A tryptophan in a loop is the landmark of this site on the DUF4440 domain-containing protein from Kineosporia. It shares the surface with other nonpolar side chains, including phenylalanines at the end of the chain, and with several charged residues. All structures and binding effects described here are computed, so they may be mistaken.

Target sequence (possibly one domain of the protein): MDQAWQIEQEFWQASSDEVGPQQWFAKYMETDGFIVLPNRVVNRDDLVHGWHDRKPLKSWTLGEPSFTVIEGGNLVIRYEAHFEADWLPSYDAFITSVYVWGTGHWTLVCRTHTPRGSFPF

Starting 88-residue minibinder: MYKEMARELMKFIRENPNASPDEIFEEAKKVVRKYYESQGASPEEVEKKVKEANAFKAGFEILLGYNTEDYEEAFERFFKFLIKKLNQ

The binder's helix 3 lies against target W87, P38 and L88. The following loop and helix 4 meet the target's tail, F119 to F121, and helix 4 also reaches target D86. Every edit is made in the binder, and each variant is compared with the template, the best design so far.

## Variant 1: E61V and A74V

Together, E61V and A74V are predicted to be severely damaging. In the template, E61 on helix 3 forms a salt bridge with target R40, and A74 on helix 4 rests against target F119. Valine removes the charge at one position and adds bulk at the other. No reliable pose emerges, and either edit could be responsible.

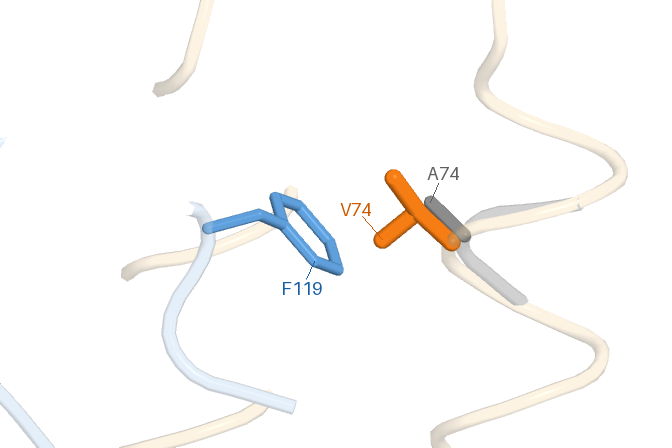
A74V beside target F119, laid onto the earlier design's pose, with the old side chain gray, the new one orange and target residues blue. The close-ups each come from a single predicted structure, whose polar contacts are dashed; the description keeps to bonds found in a majority of the models.

## Variant 2: I62W and F81H

Predicted affinity rises with I62W and F81H. I62, on helix 3, touches target P38, L88 and Y91. Tryptophan keeps these and extends to target L37, F83, W87 and H113, suggesting that its broad ring fills a largely nonpolar pocket more completely. On helix 4, H81 retains the phenylalanine's packing against target P89 and F121, loses W87, and hydrogen-bonds to the backbone of target D86. Neither edit can be credited alone, and both enter the template.

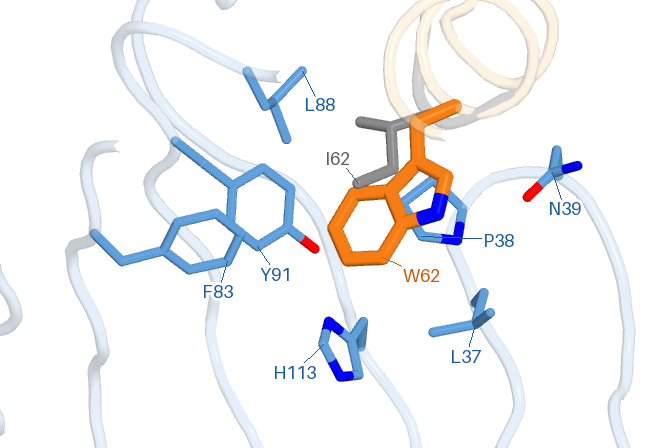
I62W among target L37, P38, N39, F83, L88, Y91 and H113.

## Variant 3: F60V and L63Y

With F60V and L63Y, both on helix 3, predicted affinity falls sharply. F60 only grazes target F121, and valine has no lasting contact. L63 lies against target F119 and F121, whereas tyrosine keeps only F119. Weaker packing on the tail may explain the loss, though the edits cannot be separated.

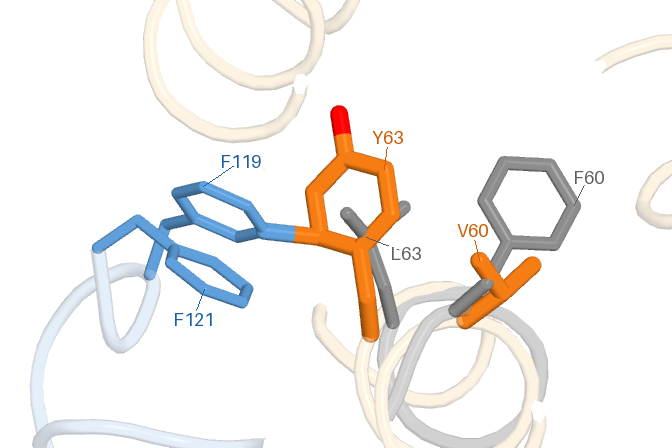
L63Y and F60V near target F119 and F121.

## Variant 4: Y66A

Y66A alone is predicted to be highly damaging. From the loop after helix 3, Y66 spreads across target P115, F119 and P120, while alanine touches only F119. Binder A74 also loses its contact with F119. Aromatic rings stack well against prolines, and a methyl group probably cannot replace that surface.

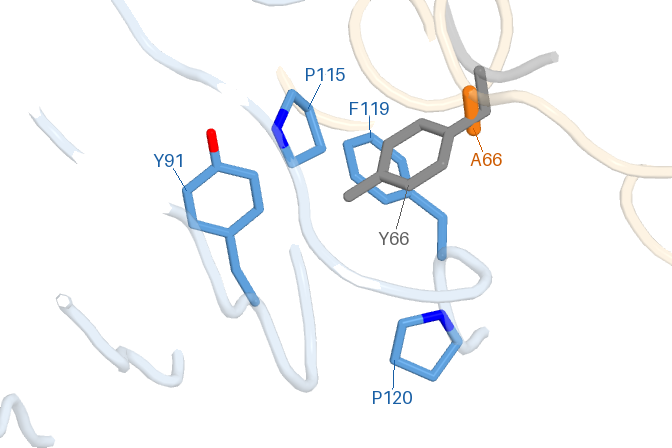
Y66A with target Y91, P115, F119 and P120.

## Variant 5: Y66G and R77I

Combining Y66G with R77I makes predicted affinity fall steeply. Glycine removes the ring that covers target P115, F119 and P120, and isoleucine shortens the helix 4 side chain lying along target F121. The complex has no dependable pose. Given variant 4, losing the tyrosine could be enough, so we learn little about R77.

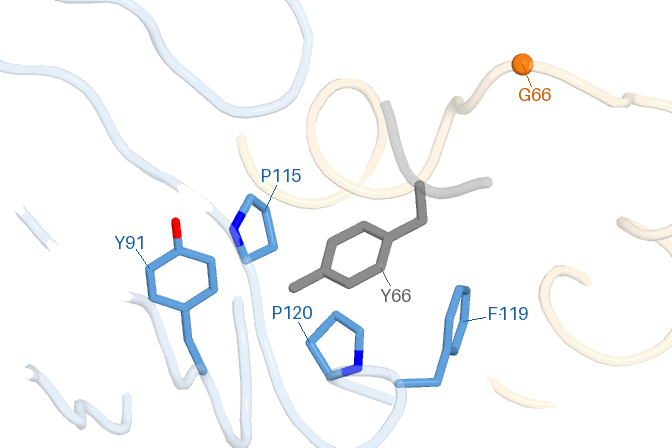
Y66G laid onto the earlier design's pose, near target Y91, P115, F119 and P120.

## Variant 6: H81Y

H81Y is predicted to be tolerated, with little change either way. Like histidine, tyrosine hydrogen-bonds to the backbone of target D86 and sits against target P89 and F121, and it adds some packing on D86. The two polar rings seem to do the same job. The template keeps H81.

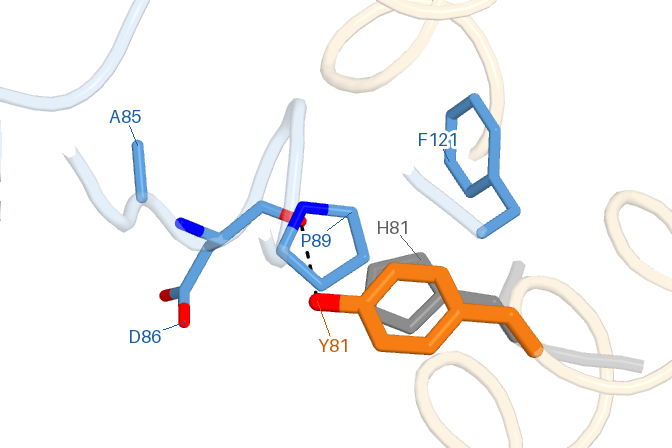
H81Y beside target A85, D86, P89 and F121.

## Variant 7: G59V and Y66V

A large fall in predicted affinity follows G59V and Y66V. On helix 3, G59 barely reaches the target, whereas valine presses against target L88, F119 and F121. V66 keeps F119 but loses target P115 and P120, and binder A58 and W62 shift their contacts. The missing ring is again a plausible cause, although crowding at 59 may contribute.

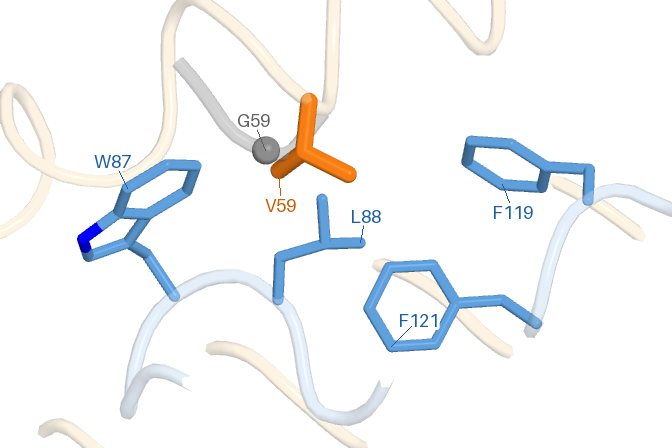
G59V near target W87, L88, F119 and F121.

## Variant 8: H81K

H81K is predicted to be very damaging. A lysine near the acidic target D86 might look attractive, but H81 bonds to that residue's backbone and packs against target P89 and F121. The variant yields no trustworthy pose. Presumably a flexible, charged chain is a poor substitute for a ring here.

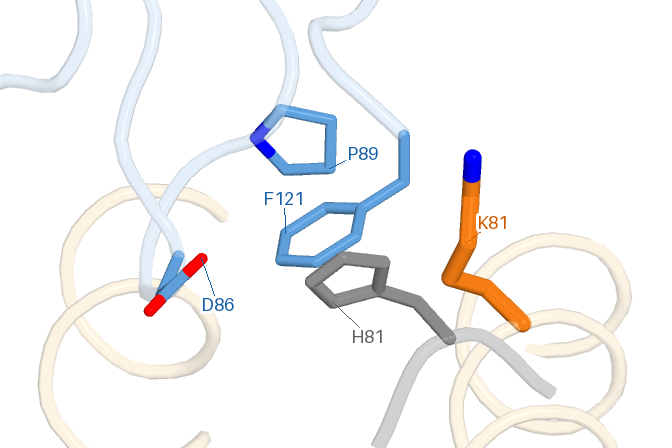
H81K with target D86, P89 and F121.

## Variant 9: E61R

Predicted affinity falls with E61R. In this template E61 only brushes target N39 and R40, without the earlier salt bridge. Arginine packs against R40 but brings two positive charges together, and their repulsion probably outweighs the added contact.

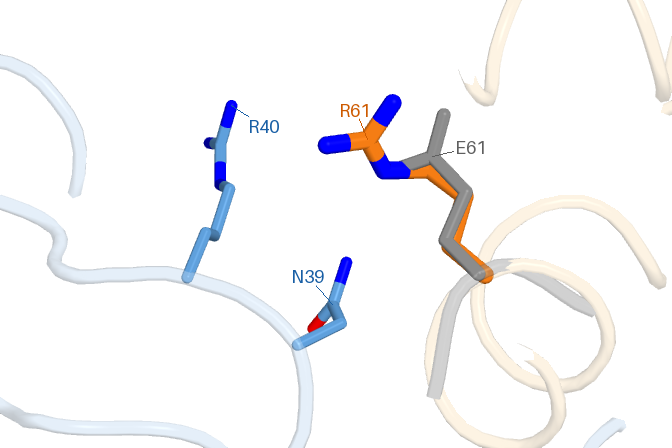
E61R next to target N39 and R40.

## Variant 10: H81V

H81V is predicted to be damaging. Valine still touches target F121 but loses target P89 and the hydrogen bond to the D86 backbone. Binder F56 also comes away from target D86 and W87. Together with the tyrosine and lysine results, this suggests that position 81 needs a ring's reach and flat face.

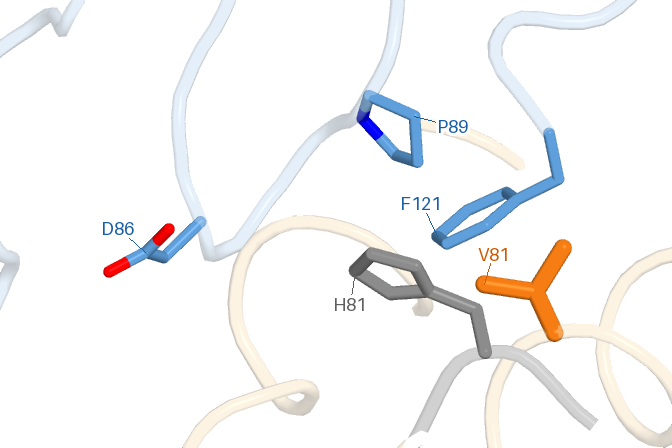
H81V near target D86, P89 and F121.

## Variant 11: A55P and E61R

Pairing A55P with E61R makes predicted affinity fall. A55, on helix 3, skims target D53 and W87, and proline adds only a faint touch on target K55. R61 again sits near the like charge of target R40. Proline can strain a helix, but E61R is unfavorable by itself, so the proline's effect is unresolved.

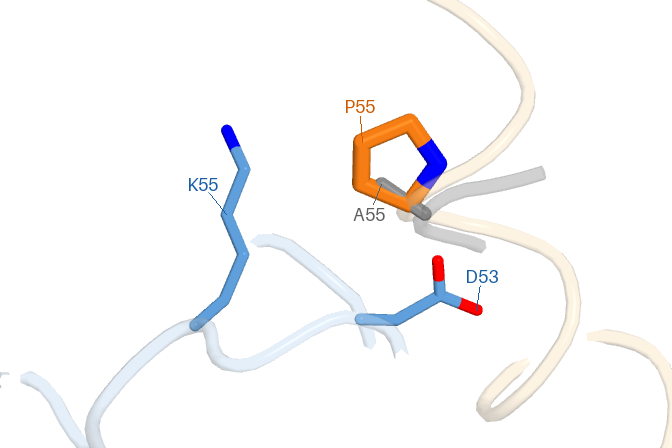
A55P beside target D53 and K55.

## Variant 12: A55S

A55S is predicted to be advantageous. Where alanine scarcely meets target D53 and W87, serine settles against target K55. A small polar side chain may suit this charged edge, although no hydrogen bond appears and the contacts explain the gain only partly. S55 is carried into the template.

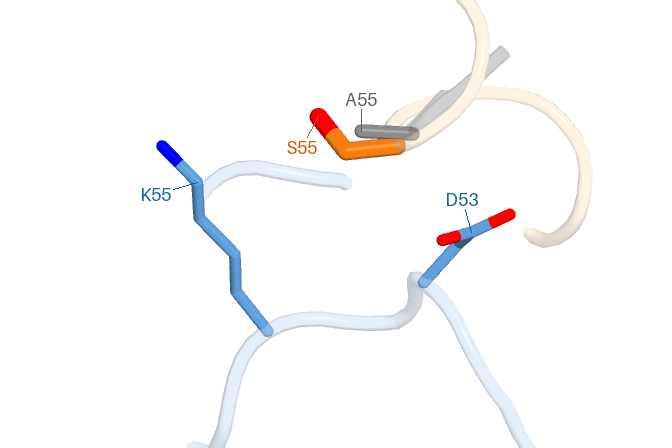
A55S with target D53 and K55.

## Variant 13: E61F and K85R

The edits E61F and K85R are predicted to be damaging as a pair. Phenylalanine packs against target N39 and R40, where E61 only grazes N39. On helix 4, R85 keeps the lysine's salt bridge with target D86 and stays near the positive target K58, but loses packing on D86. Binder W62 also loses target H113. The contacts do not single out a cause.

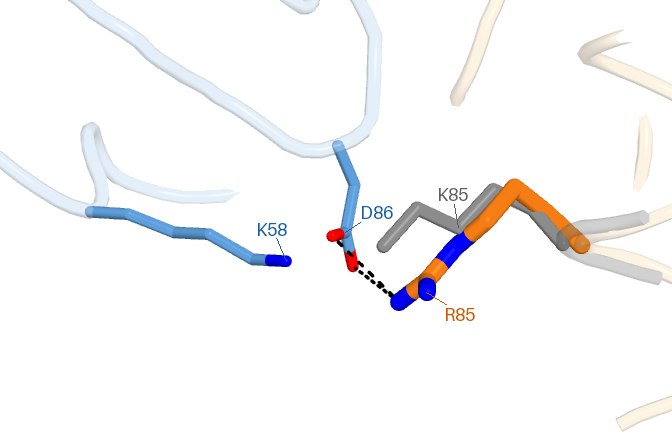
K85R near target K58 and D86.

## Variant 14: S55D and F78Y

Predicted affinity holds about steady with S55D and F78Y. Aspartate keeps the serine's contact with target K55 and adds a salt bridge, while tyrosine on helix 4 meets target F121 just as F78 does. Surface salt bridges often yield little because water competes for both charges, though the two edits could also offset each other. Neither is kept.

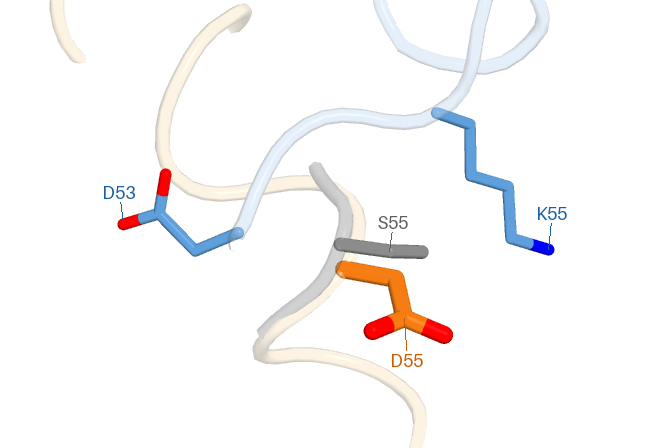
S55D beside target D53 and K55.

## Variant 15: L63M

With L63M, predicted affinity rises. Leucine and methionine both lie against target F119 and F121, so the contacts alone do not explain the improvement. Methionine's unbranched, flexible chain and polarizable sulfur may fit those rings more closely. M63 joins the template.

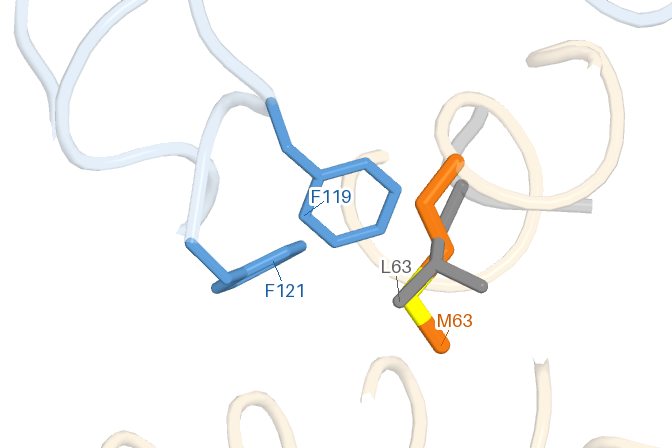
L63M against target F119 and F121.

## Variant 16: A58K and E61I

A58K with E61I is predicted to be strongly damaging. In the template, A58 on helix 3 nestles against target R54 and W87, and E61 makes a backbone hydrogen bond with target N39. The variant's pose is too uncertain to interpret. Lysine could crowd W87 or repel R54, and isoleucine removes a negative charge near target R40, but neither effect is isolated.

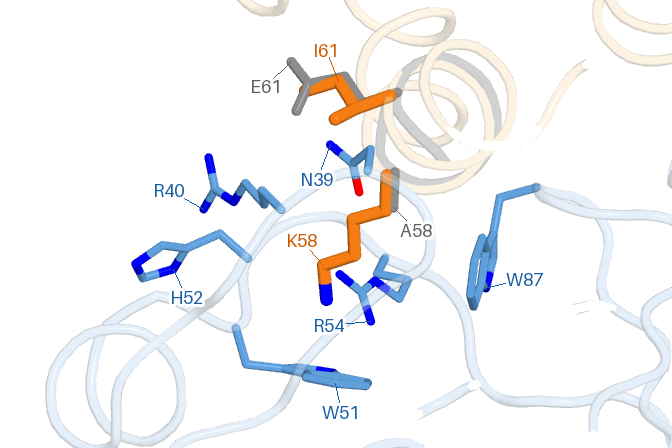
A58K and E61I laid onto the earlier design's pose, near target N39, R40, W51, H52, R54 and W87.

## Variant 17: T68N

T68N brings a fall in predicted affinity. T68, in the loop after helix 3, has no persistent target contact, whereas asparagine touches target F119. The contacts do not account for the loss, and gaining one evidently need not improve a design.

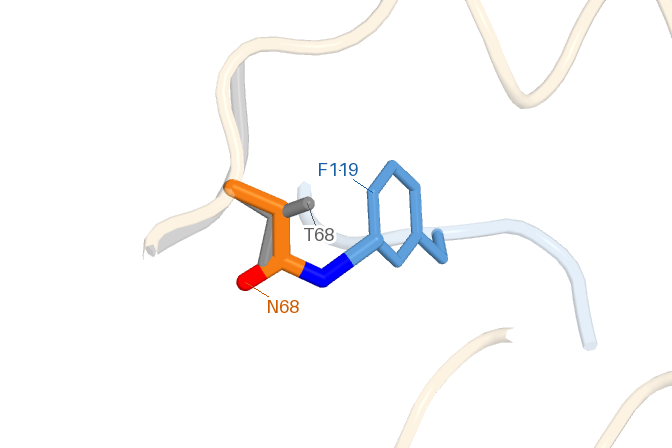
T68N near target F119.

## Variant 18: F78H

Predicted affinity falls a long way with F78H. F78 packs against target F121, and with histidine no convincing pose is found. Since tyrosine is tolerated here as part of variant 14, the position seems to need a large, mostly nonpolar ring. Histidine is smaller and more polar.

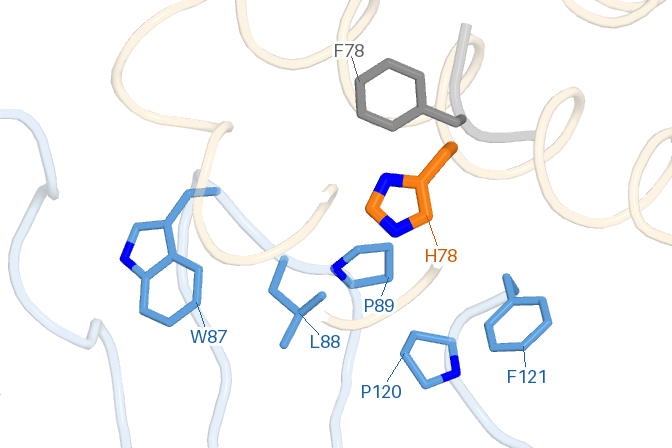
F78H with target W87, L88, P89, P120 and F121.

## Variant 19: F56Y

F56Y is predicted to be tolerated, leaving the design about level with the template. Both rings pack from helix 3 against target D86 and W87. The added hydroxyl finds no new partner on the target, and F56 stays.

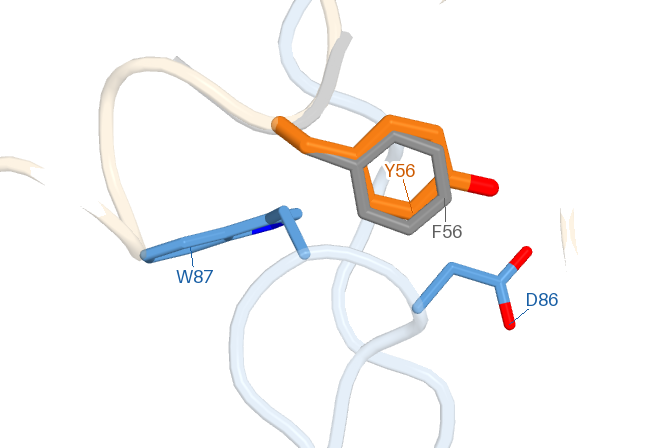
F56Y beside target D86 and W87.

## What the target wants

The best design overall is variant 15, which carries A55S, I62W, L63M and F81H. Its modelled interface is confident, and its predicted affinity is far above that of the starting design.

Final sequence: MYKEMARELMKFIRENPNASPDEIFEEAKKVVRKYYESQGASPEEVEKKVKEANSFKAGFEWMLGYNTEDYEEAFERFFKHLIKKLNQ

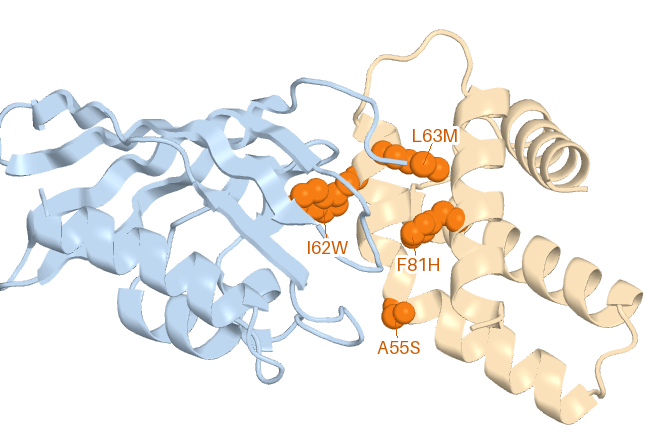
The final complex, with the target pale blue, the binder pale orange and side chains that differ from the start as orange spheres.

The predictions favor an interface built on aromatic packing. Binder W62 fills the pocket around target P38, L88 and Y91, although its benefit is seen only together with H81. Y66 covers target P115, F119 and P120, and every variant that shrinks it fares much worse. Against the target's tail, the preferred side chains are a flexible, nonpolar methionine at 63 and a large ring at 78, with A74 and R77 alongside. Position 81 suits histidine or tyrosine, rings that can also hydrogen-bond to the backbone of target D86.

Around the edge, the predictions favor serine at 55 and accept phenylalanine or tyrosine at 56, against target W87. They give no reason to replace A58, E61 or K85, the last of which pairs with target D86. They argue against a positive charge at 61 near target R40, lysine or valine at 81, histidine at 78 and asparagine at 68.